# Mutations in a minibinder designed against toxin ParE3

The target is toxin ParE3 from Caulobacter vibrioides.

Target sequence: MGRVIRTRPVSGDLDRVFRDVCENNGVKVASAQLNRIESVFHRLSAFPRLGRDRSDLRPGLRTFSVKPWQVLYRLNGEDVVILRILDGRMNLAAQLGKKT

Starting binder sequence: NKKKLKKKIKDVLDEFSSELNKSKISKDSREVFQSRIKLHRNELKEDLPLESLEYIFELVKMLFSFFKEQLAKEEAERAAQ

In silico complex, binder last:
Amino acid sequence: MGRVIRTRPVSGDLDRVFRDVCENNGVKVASAQLNRIESVFHRLSAFPRLGRDRSDLRPGLRTFSVKPWQVLYRLNGEDVVILRILDGRMNLAAQLGKKT
Amino acid sequence: NKKKLKKKIKDVLDEFSSELNKSKISKDSREVFQSRIKLHRNELKEDLPLESLEYIFELVKMLFSFFKEQLAKEEAERAAQ
Repeated sequence: MGRVIRTRPVSGDLDRVFRDVCENNGVKVASAQLNRIESVFHRLSAFPRLGRDRSDLRPGLRTFSVKPWQVLYRLNGEDVVILRILDGRMNLAAQLGKKT
Repeated sequence: NKKKLKKKIKDVLDEFSSELNKSKISKDSREVFQSRIKLHRNELKEDLPLESLEYIFELVKMLFSFFKEQLAKEEAERAAQ
């Protein structure tokens, strides 16, 4: 079982998720969403190819849906590198292009 | 290095816990933040790579910042009523 490497942009993405959900649904619901997303990281460490191959968007990119969010990641040997947590209801190509 | 970063994370968690205990934040918010503090304290017992510790540090700082904002909001609401 490889490691899950969480990059610093992911902490910013999770901050946005947490605050948005808390504003709309309260702190307990926001905590539950954070837990759901984090549990996906563990699943990917055990099954790195569980997500979809999205090399059409970026070479080596994979995505895993945890609705309404998408976990964007890539493989680095045995390791899973978590890149972004984005809104899966929106165009991923546009979100990747607007990343600056 | 990892030892130095683990200490920074522990210091933030200890300050967070202390401020949480002193606060009159709502029961729901208290339960959430207590649960997150416990989770991250347990993570520090693991042999984690540096990148994971950097992530945890940022996440813990974000949660503490959010706690302060939530507390201020709840105190303002109580003062208004």

All structures and binding effects described here are predicted by a model, and none is an experimental measurement.

(1) The first mutant changes binder valine 32 to leucine, arginine 36 to threonine and glutamate 58 to glutamine. Val32 rests against target Val27, Lys28 and Ser31. Arg36 touches target Leu34, hydrogen-bonds to Asn35 and forms a salt bridge with Glu38, while Glu58 pairs with target Arg8. The mutant is far less likely to bind, by the model. It has no reliable placement on the target; removing two salt bridges may contribute, but the mutations cannot be judged separately.

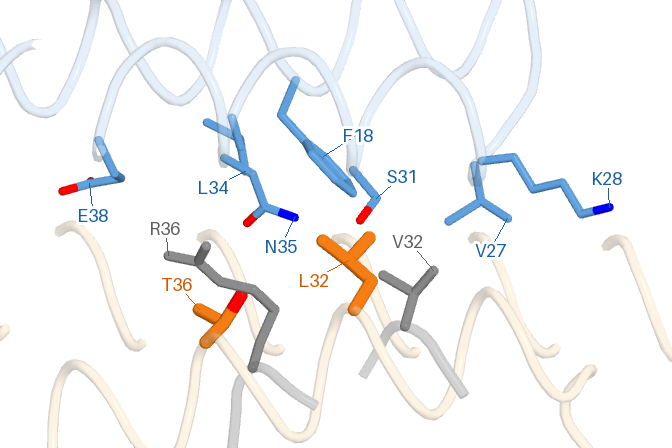
Valine 32 to leucine and arginine 36 to threonine, with old side chains gray, new ones orange and target residues, including Val27, Ser31 and Glu38, blue. The close-ups each come from a single predicted structure, whose polar contacts are dashed; the discussion ignores those that don't recur across predictions.

(2) Binder serine 29, which grazes target Val27, becomes leucine, and phenylalanine 66, which lies on target Phe18, Arg19 and Cys22, becomes tryptophan. The modelled interaction gets much weaker. Both new side chains lean on target Val27, and Trp66 keeps the old partners, so the contacts do not explain the loss.

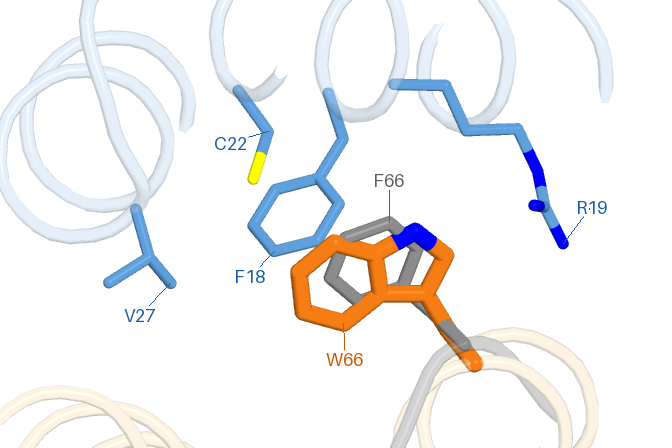
Phenylalanine 66 to tryptophan, beside target Phe18, Arg19, Cys22 and Val27.

(3) This mutant changes serine 29 to glutamine and leucine 59 to phenylalanine. Ser29 only brushes target Val27, as Leu59 does target Ser11 and Glu38. It is predicted to bind much more tightly and becomes the parent sequence. Gln29 settles against target Val27, and Phe59 against target Ser11, Leu14 and Leu34. The larger ring plausibly fills a hydrophobic space between the two leucines, though either mutation could contribute.

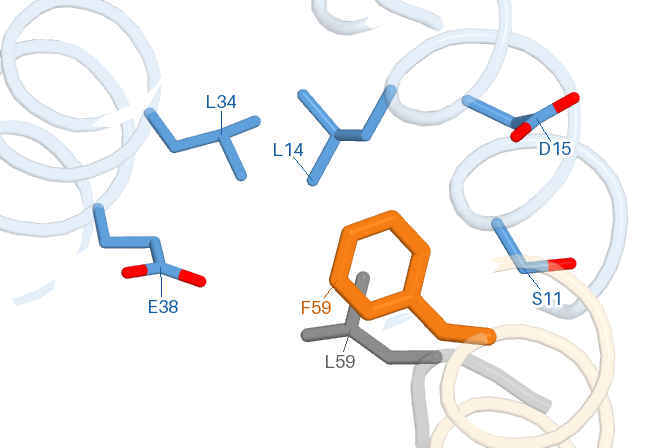
Leucine 59 to phenylalanine, among target Ser11, Leu14, Asp15, Leu34 and Glu38.

(4) The only mutation is phenylalanine 66 to glutamine, replacing the ring that covers target Phe18, Arg19 and Cys22. The change is computed to be strongly unfavorable. The model finds no dependable bound arrangement, which suggests that a polar amide cannot replace an aromatic ring on this largely nonpolar patch.

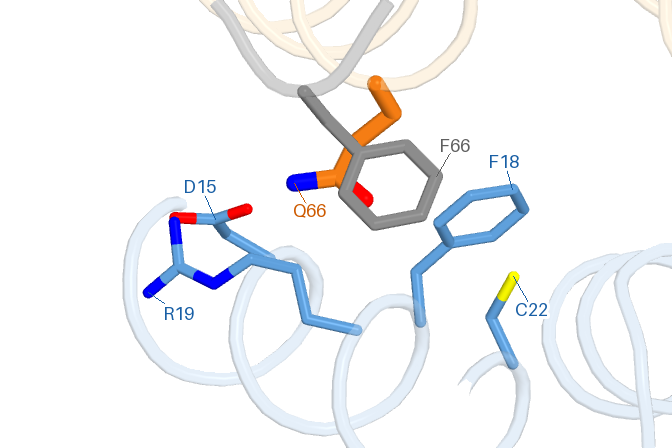
Phenylalanine 66 to glutamine, with target Asp15, Phe18, Arg19 and Cys22.

(5) Isoleucine 56 changes to glutamine, phenylalanine 59 to leucine and leucine 63 to methionine. Ile56 skims target Arg6, Phe59 contacts target Ser11, Leu14 and Leu34, and Leu63 meets target Phe18. This mutant is predicted to bind more weakly. Gln56 has no lasting contact, Met63 still meets Phe18, and Leu59 scarcely reaches Ser11 and Leu14. Salt bridges to target Lys28 and Arg6 also disappear. The result fits a role for the ring at position 59 without isolating it.

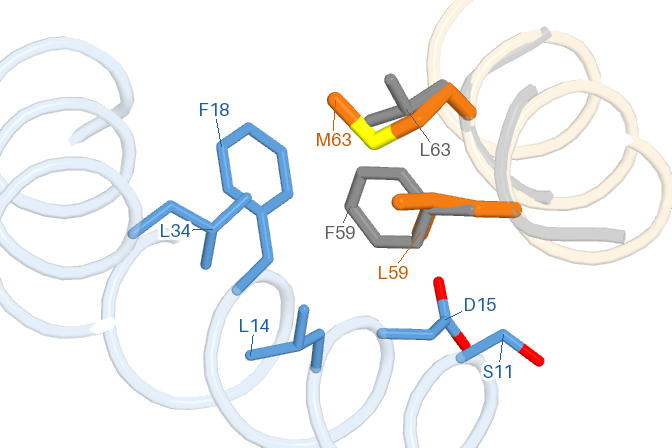
Phenylalanine 59 to leucine and leucine 63 to methionine, near target Ser11, Leu14, Phe18 and Leu34.

(6) Binder arginine 36, the salt-bridge partner of target Glu38, is mutated to lysine. By the model, binding becomes far less likely. Lys36 hydrogen-bonds to target Ser31 instead of pairing with Glu38, and binder Glu43 loses its bridge to target Arg6, although a few contacts form elsewhere. Positive charge alone appears insufficient: arginine's longer reach and forked end probably suit Glu38 better.

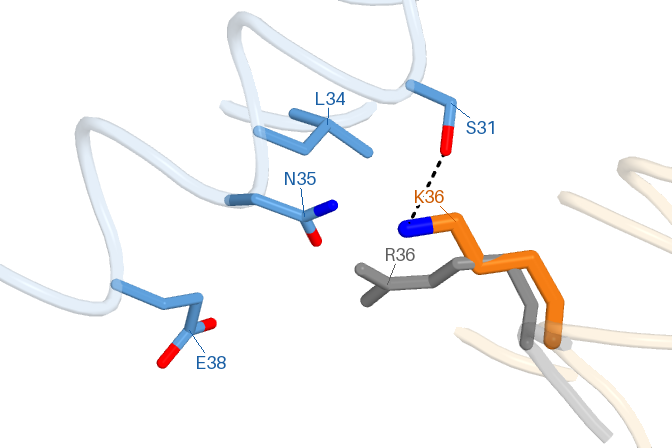
Arginine 36 to lysine, with target Ser31, Leu34, Asn35 and Glu38.

(7) Proline 49 to tryptophan is combined with phenylalanine 66 to aspartate. Pro49, in a binder loop, lightly touches target Arg3 and Ile5, and Phe66 sits on target Phe18, Arg19 and Cys22. The pair is computed to be highly unfavorable, and no trustworthy complex emerges. A charge on the nonpolar patch is a likely cause, in line with mutant 4, but the loop mutation may add to it.

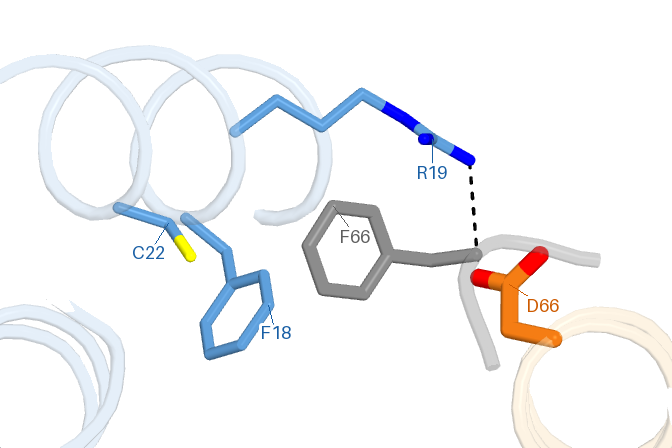
Phenylalanine 66 to aspartate, with target Phe18, Arg19 and Cys22.

(8) Serine 52, in the binder's third helix, changes to asparagine. The serine makes only glancing contact with target Val4, Ile5 and Arg6. The modelled interaction gets stronger, and the mutation joins the parent sequence. Asn52 hydrogen-bonds to the backbone of target Val4 and Arg6, and binder Pro49 closes onto target Ile5. The longer side chain, whose amide both donates and accepts hydrogen bonds, seems well matched to this target strand.

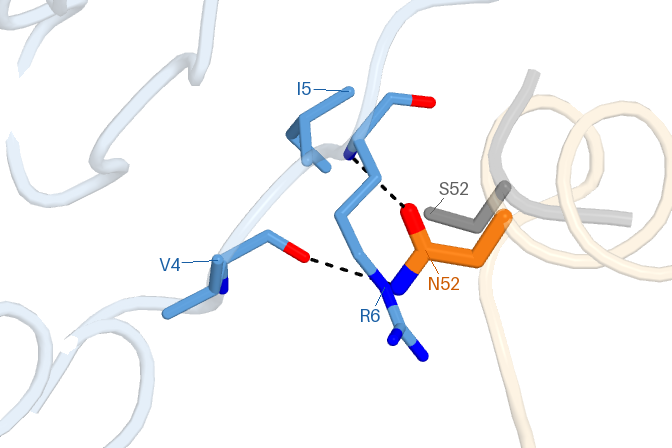
Serine 52 to asparagine, alongside target Val4, Ile5 and Arg6.

(9) This mutant changes tyrosine 55 to glutamine and phenylalanine 66 to aspartate. Tyr55 lies against target Arg6, Val10, Ser11 and Leu14, and Phe66 against target Phe18, Arg19 and Cys22. Much weaker binding is predicted, and the binder cannot be positioned with confidence. Losing two rings probably removes much of the buried surface, though the share due to Tyr55 is unknown.

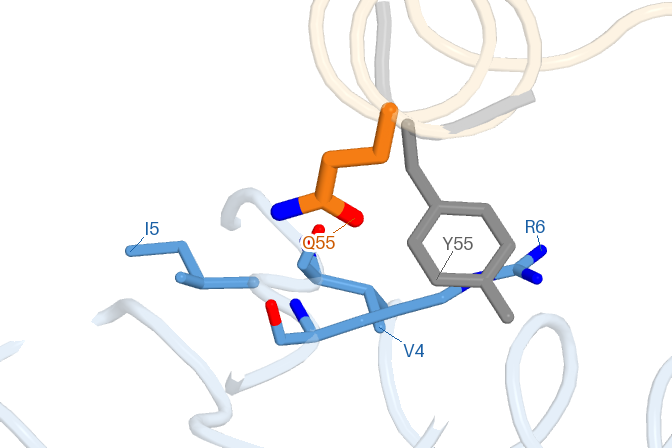
Tyrosine 55 to glutamine, with the old binder laid onto the new pose, near target Val4, Ile5 and Arg6.

(10) Binder glutamate 31 and tyrosine 55 both become tryptophan. Glu31 forms a salt bridge with target Lys28, and Tyr55 contacts target Arg6, Val10, Ser11 and Leu14. The model rates this mutant less likely to bind. Trp31 hardly reaches Lys28. Trp55 keeps the tyrosine's partners, but binder Val32, Phe59 and Met62 lose contact with target Phe18, Ser11 and Gly12, respectively. The missing charge pair, the added bulk or both may be responsible.

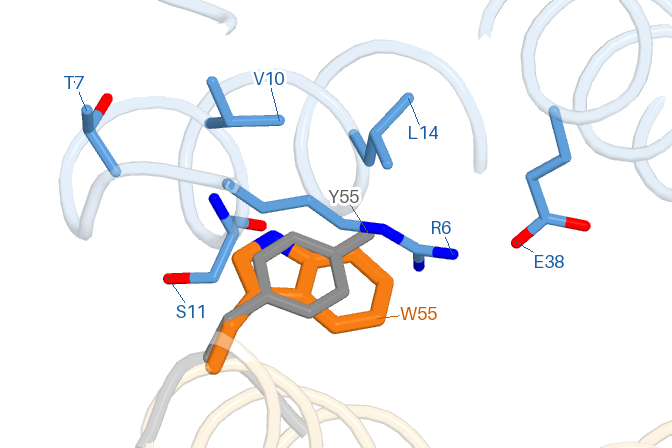
Tyrosine 55 to tryptophan, with target residues including Arg6, Val10, Ser11 and Leu14.

(11) Leucine 39, in the binder's second helix and just within reach of target Glu38, changes to lysine. Predicted binding is about the same, and the parent sequence is retained. Lys39 forms a salt bridge with Glu38, and binder Arg36 gains a hydrogen bond to target Asn35. The new charge pair may only repay the cost of shedding water, particularly as Glu38 already has a partner in Arg36.

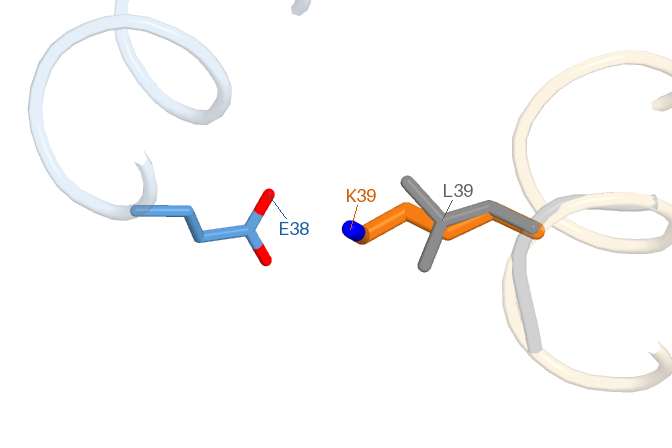
Leucine 39 to lysine, beside target Glu38.

(12) The mutations are aspartate 28 to glutamate, glutamate 58 to asparagine and phenylalanine 66 to tryptophan. Asp28 touches target Lys28, Glu58 pairs with target Arg8, and Phe66 covers target Phe18, Arg19 and Cys22. Together they greatly weaken the modelled interaction. Glu28 and Trp66 preserve the old contacts, with Trp66 also on target Val27, but Asn58 merely grazes target Arg8 and Ser11. Binder Glu31 loses its bridge to target Lys28, while binder Asp47 gains one to target Arg3. The lost bridges may matter, and tryptophan 66, shared with mutant 2, is also suspect.

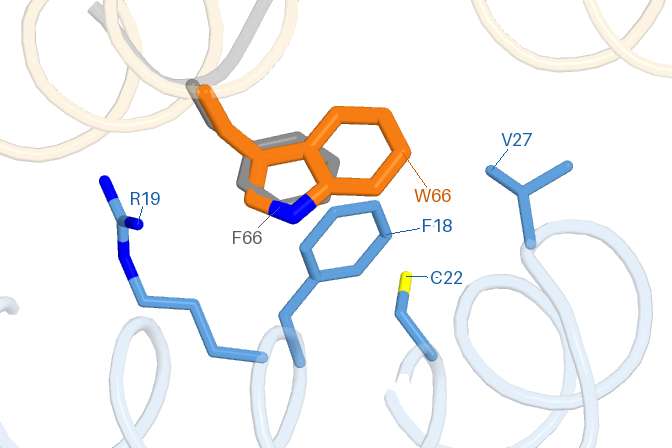
Phenylalanine 66 to tryptophan, facing target Phe18, Arg19, Cys22 and Val27.

(13) Asparagine 1 changes to serine, phenylalanine 33 to leucine and methionine 62 to lysine. Only Met62 consistently touches the target, at Gly12 and Asp15. The combination is computed to be slightly favorable, and all three mutations enter the parent sequence. Ser1 and Leu33 make no stable contact, whereas Lys62 lies along target Ser11, Gly12 and Asp15. Binder Phe59 also reaches Asp15, and binder Leu63 leaves target Phe18. A positive charge near Asp15 could help, but no salt bridge appears and the lysine is not tested alone.

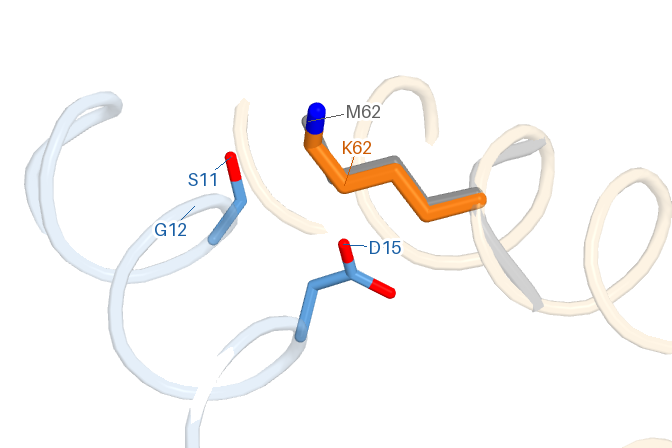
Methionine 62 to lysine, with target Ser11, Gly12 and Asp15.

(14) Binder asparagine 52, hydrogen-bonded to the backbone of target Val4 and Arg6, returns to serine. The mutant is predicted to bind more weakly. Ser52 makes neither bond, binder Pro49 comes away from target Arg3 and Ile5, and binder Phe59 from target Asp15. This mirrors mutant 8 and supports the idea that the amide fastens the binder to the strand.

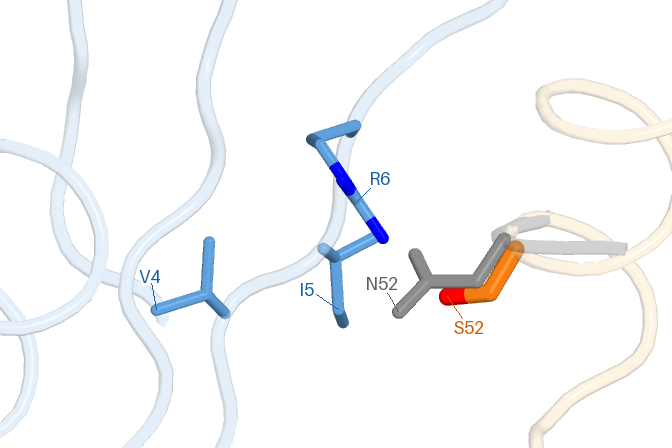
Asparagine 52 to serine, next to target Val4, Ile5 and Arg6.

(15) This mutant changes valine 32 to phenylalanine, phenylalanine 59 to leucine and lysine 62 to asparagine. Val32 contacts target Phe18, Val27, Lys28 and Ser31; Phe59 contacts target Ser11, Leu14, Asp15 and Leu34; and Lys62 contacts target Ser11, Gly12 and Asp15. The modelled interaction gets slightly weaker. Phe32 trades Lys28 for Leu34, Leu59 keeps only Ser11 and Leu14, and Asn62 only Asp15. The new ring may partly compensate for the one removed, since both reach target Leu34.

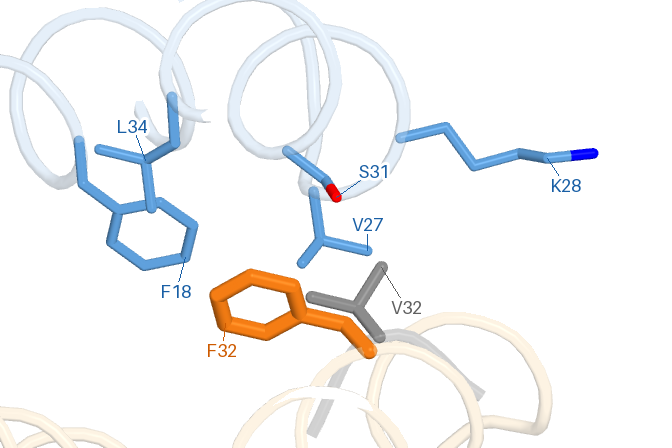
Valine 32 to phenylalanine, among target Phe18, Val27, Lys28, Ser31 and Leu34.

(16) Glutamate 31 changes to glutamine and glutamate 43 to serine. These binder residues form salt bridges with target Lys28 and Arg6, respectively. By the model, the mutant is about as likely to bind as the parent sequence, which is kept. Gln31 hydrogen-bonds to Lys28, and Ser43 has no persistent contact. Either these bridges contribute little, or new contacts, including a hydrogen bond from binder Tyr55 to target Arg6, offset their loss.

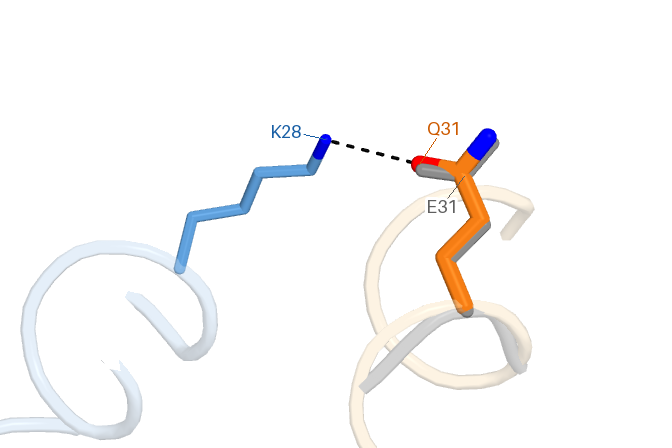
Glutamate 31 to glutamine, beside target Lys28.

The best design overall is mutant 13, which is predicted to bind far more tightly than the starting binder. It carries asparagine 1 to serine, serine 29 to glutamine, phenylalanine 33 to leucine, serine 52 to asparagine, leucine 59 to phenylalanine and methionine 62 to lysine.

Final binder sequence: SKKKLKKKIKDVLDEFSSELNKSKISKDQREVLQSRIKLHRNELKEDLPLENLEYIFEFVKKLFSFFKEQLAKEEAERAAQ

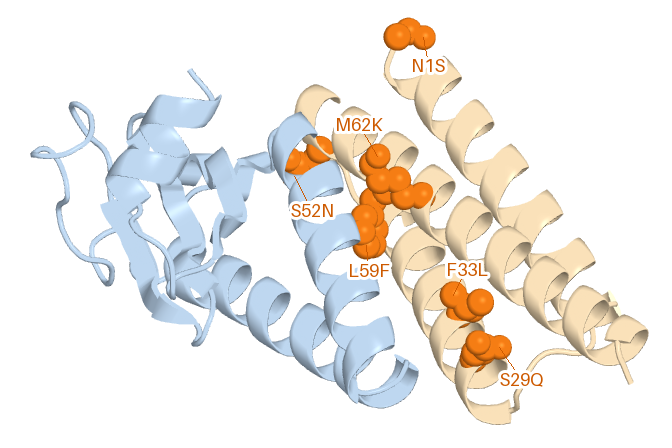
The whole final complex, with the target pale blue, the binder pale orange and side chains that differ from the start as orange spheres.

Against ParE3, the predictions favor a row of aromatic residues on the binder's third helix: Tyr55 on target Val10 and Leu14, Phe59 on target Leu14 and Leu34, and Phe66 on target Phe18 and Cys22. Of these, only Phe66 is tested by a single mutation. They also favor asparagine at binder position 52, bonded to the backbone of target Val4 and Arg6, and arginine at position 36, paired with target Glu38. Support is less direct for binder Val32 and Gln29 on target Val27, an acidic residue at 58 facing target Arg8, and lysine at 62 near target Asp15.

The predictions disfavor glutamine or aspartate at binder position 66, lysine at 36 and serine at 52. Tryptophan at 31, 55 or 66 and a return to leucine at 59 also accompany weaker modelled binding, though always alongside other mutations. Adding a salt bridge at position 39 or removing those at 31 and 43 makes little computed difference, so well-fitted rings and precisely placed polar groups appear to matter more than extra charge pairs.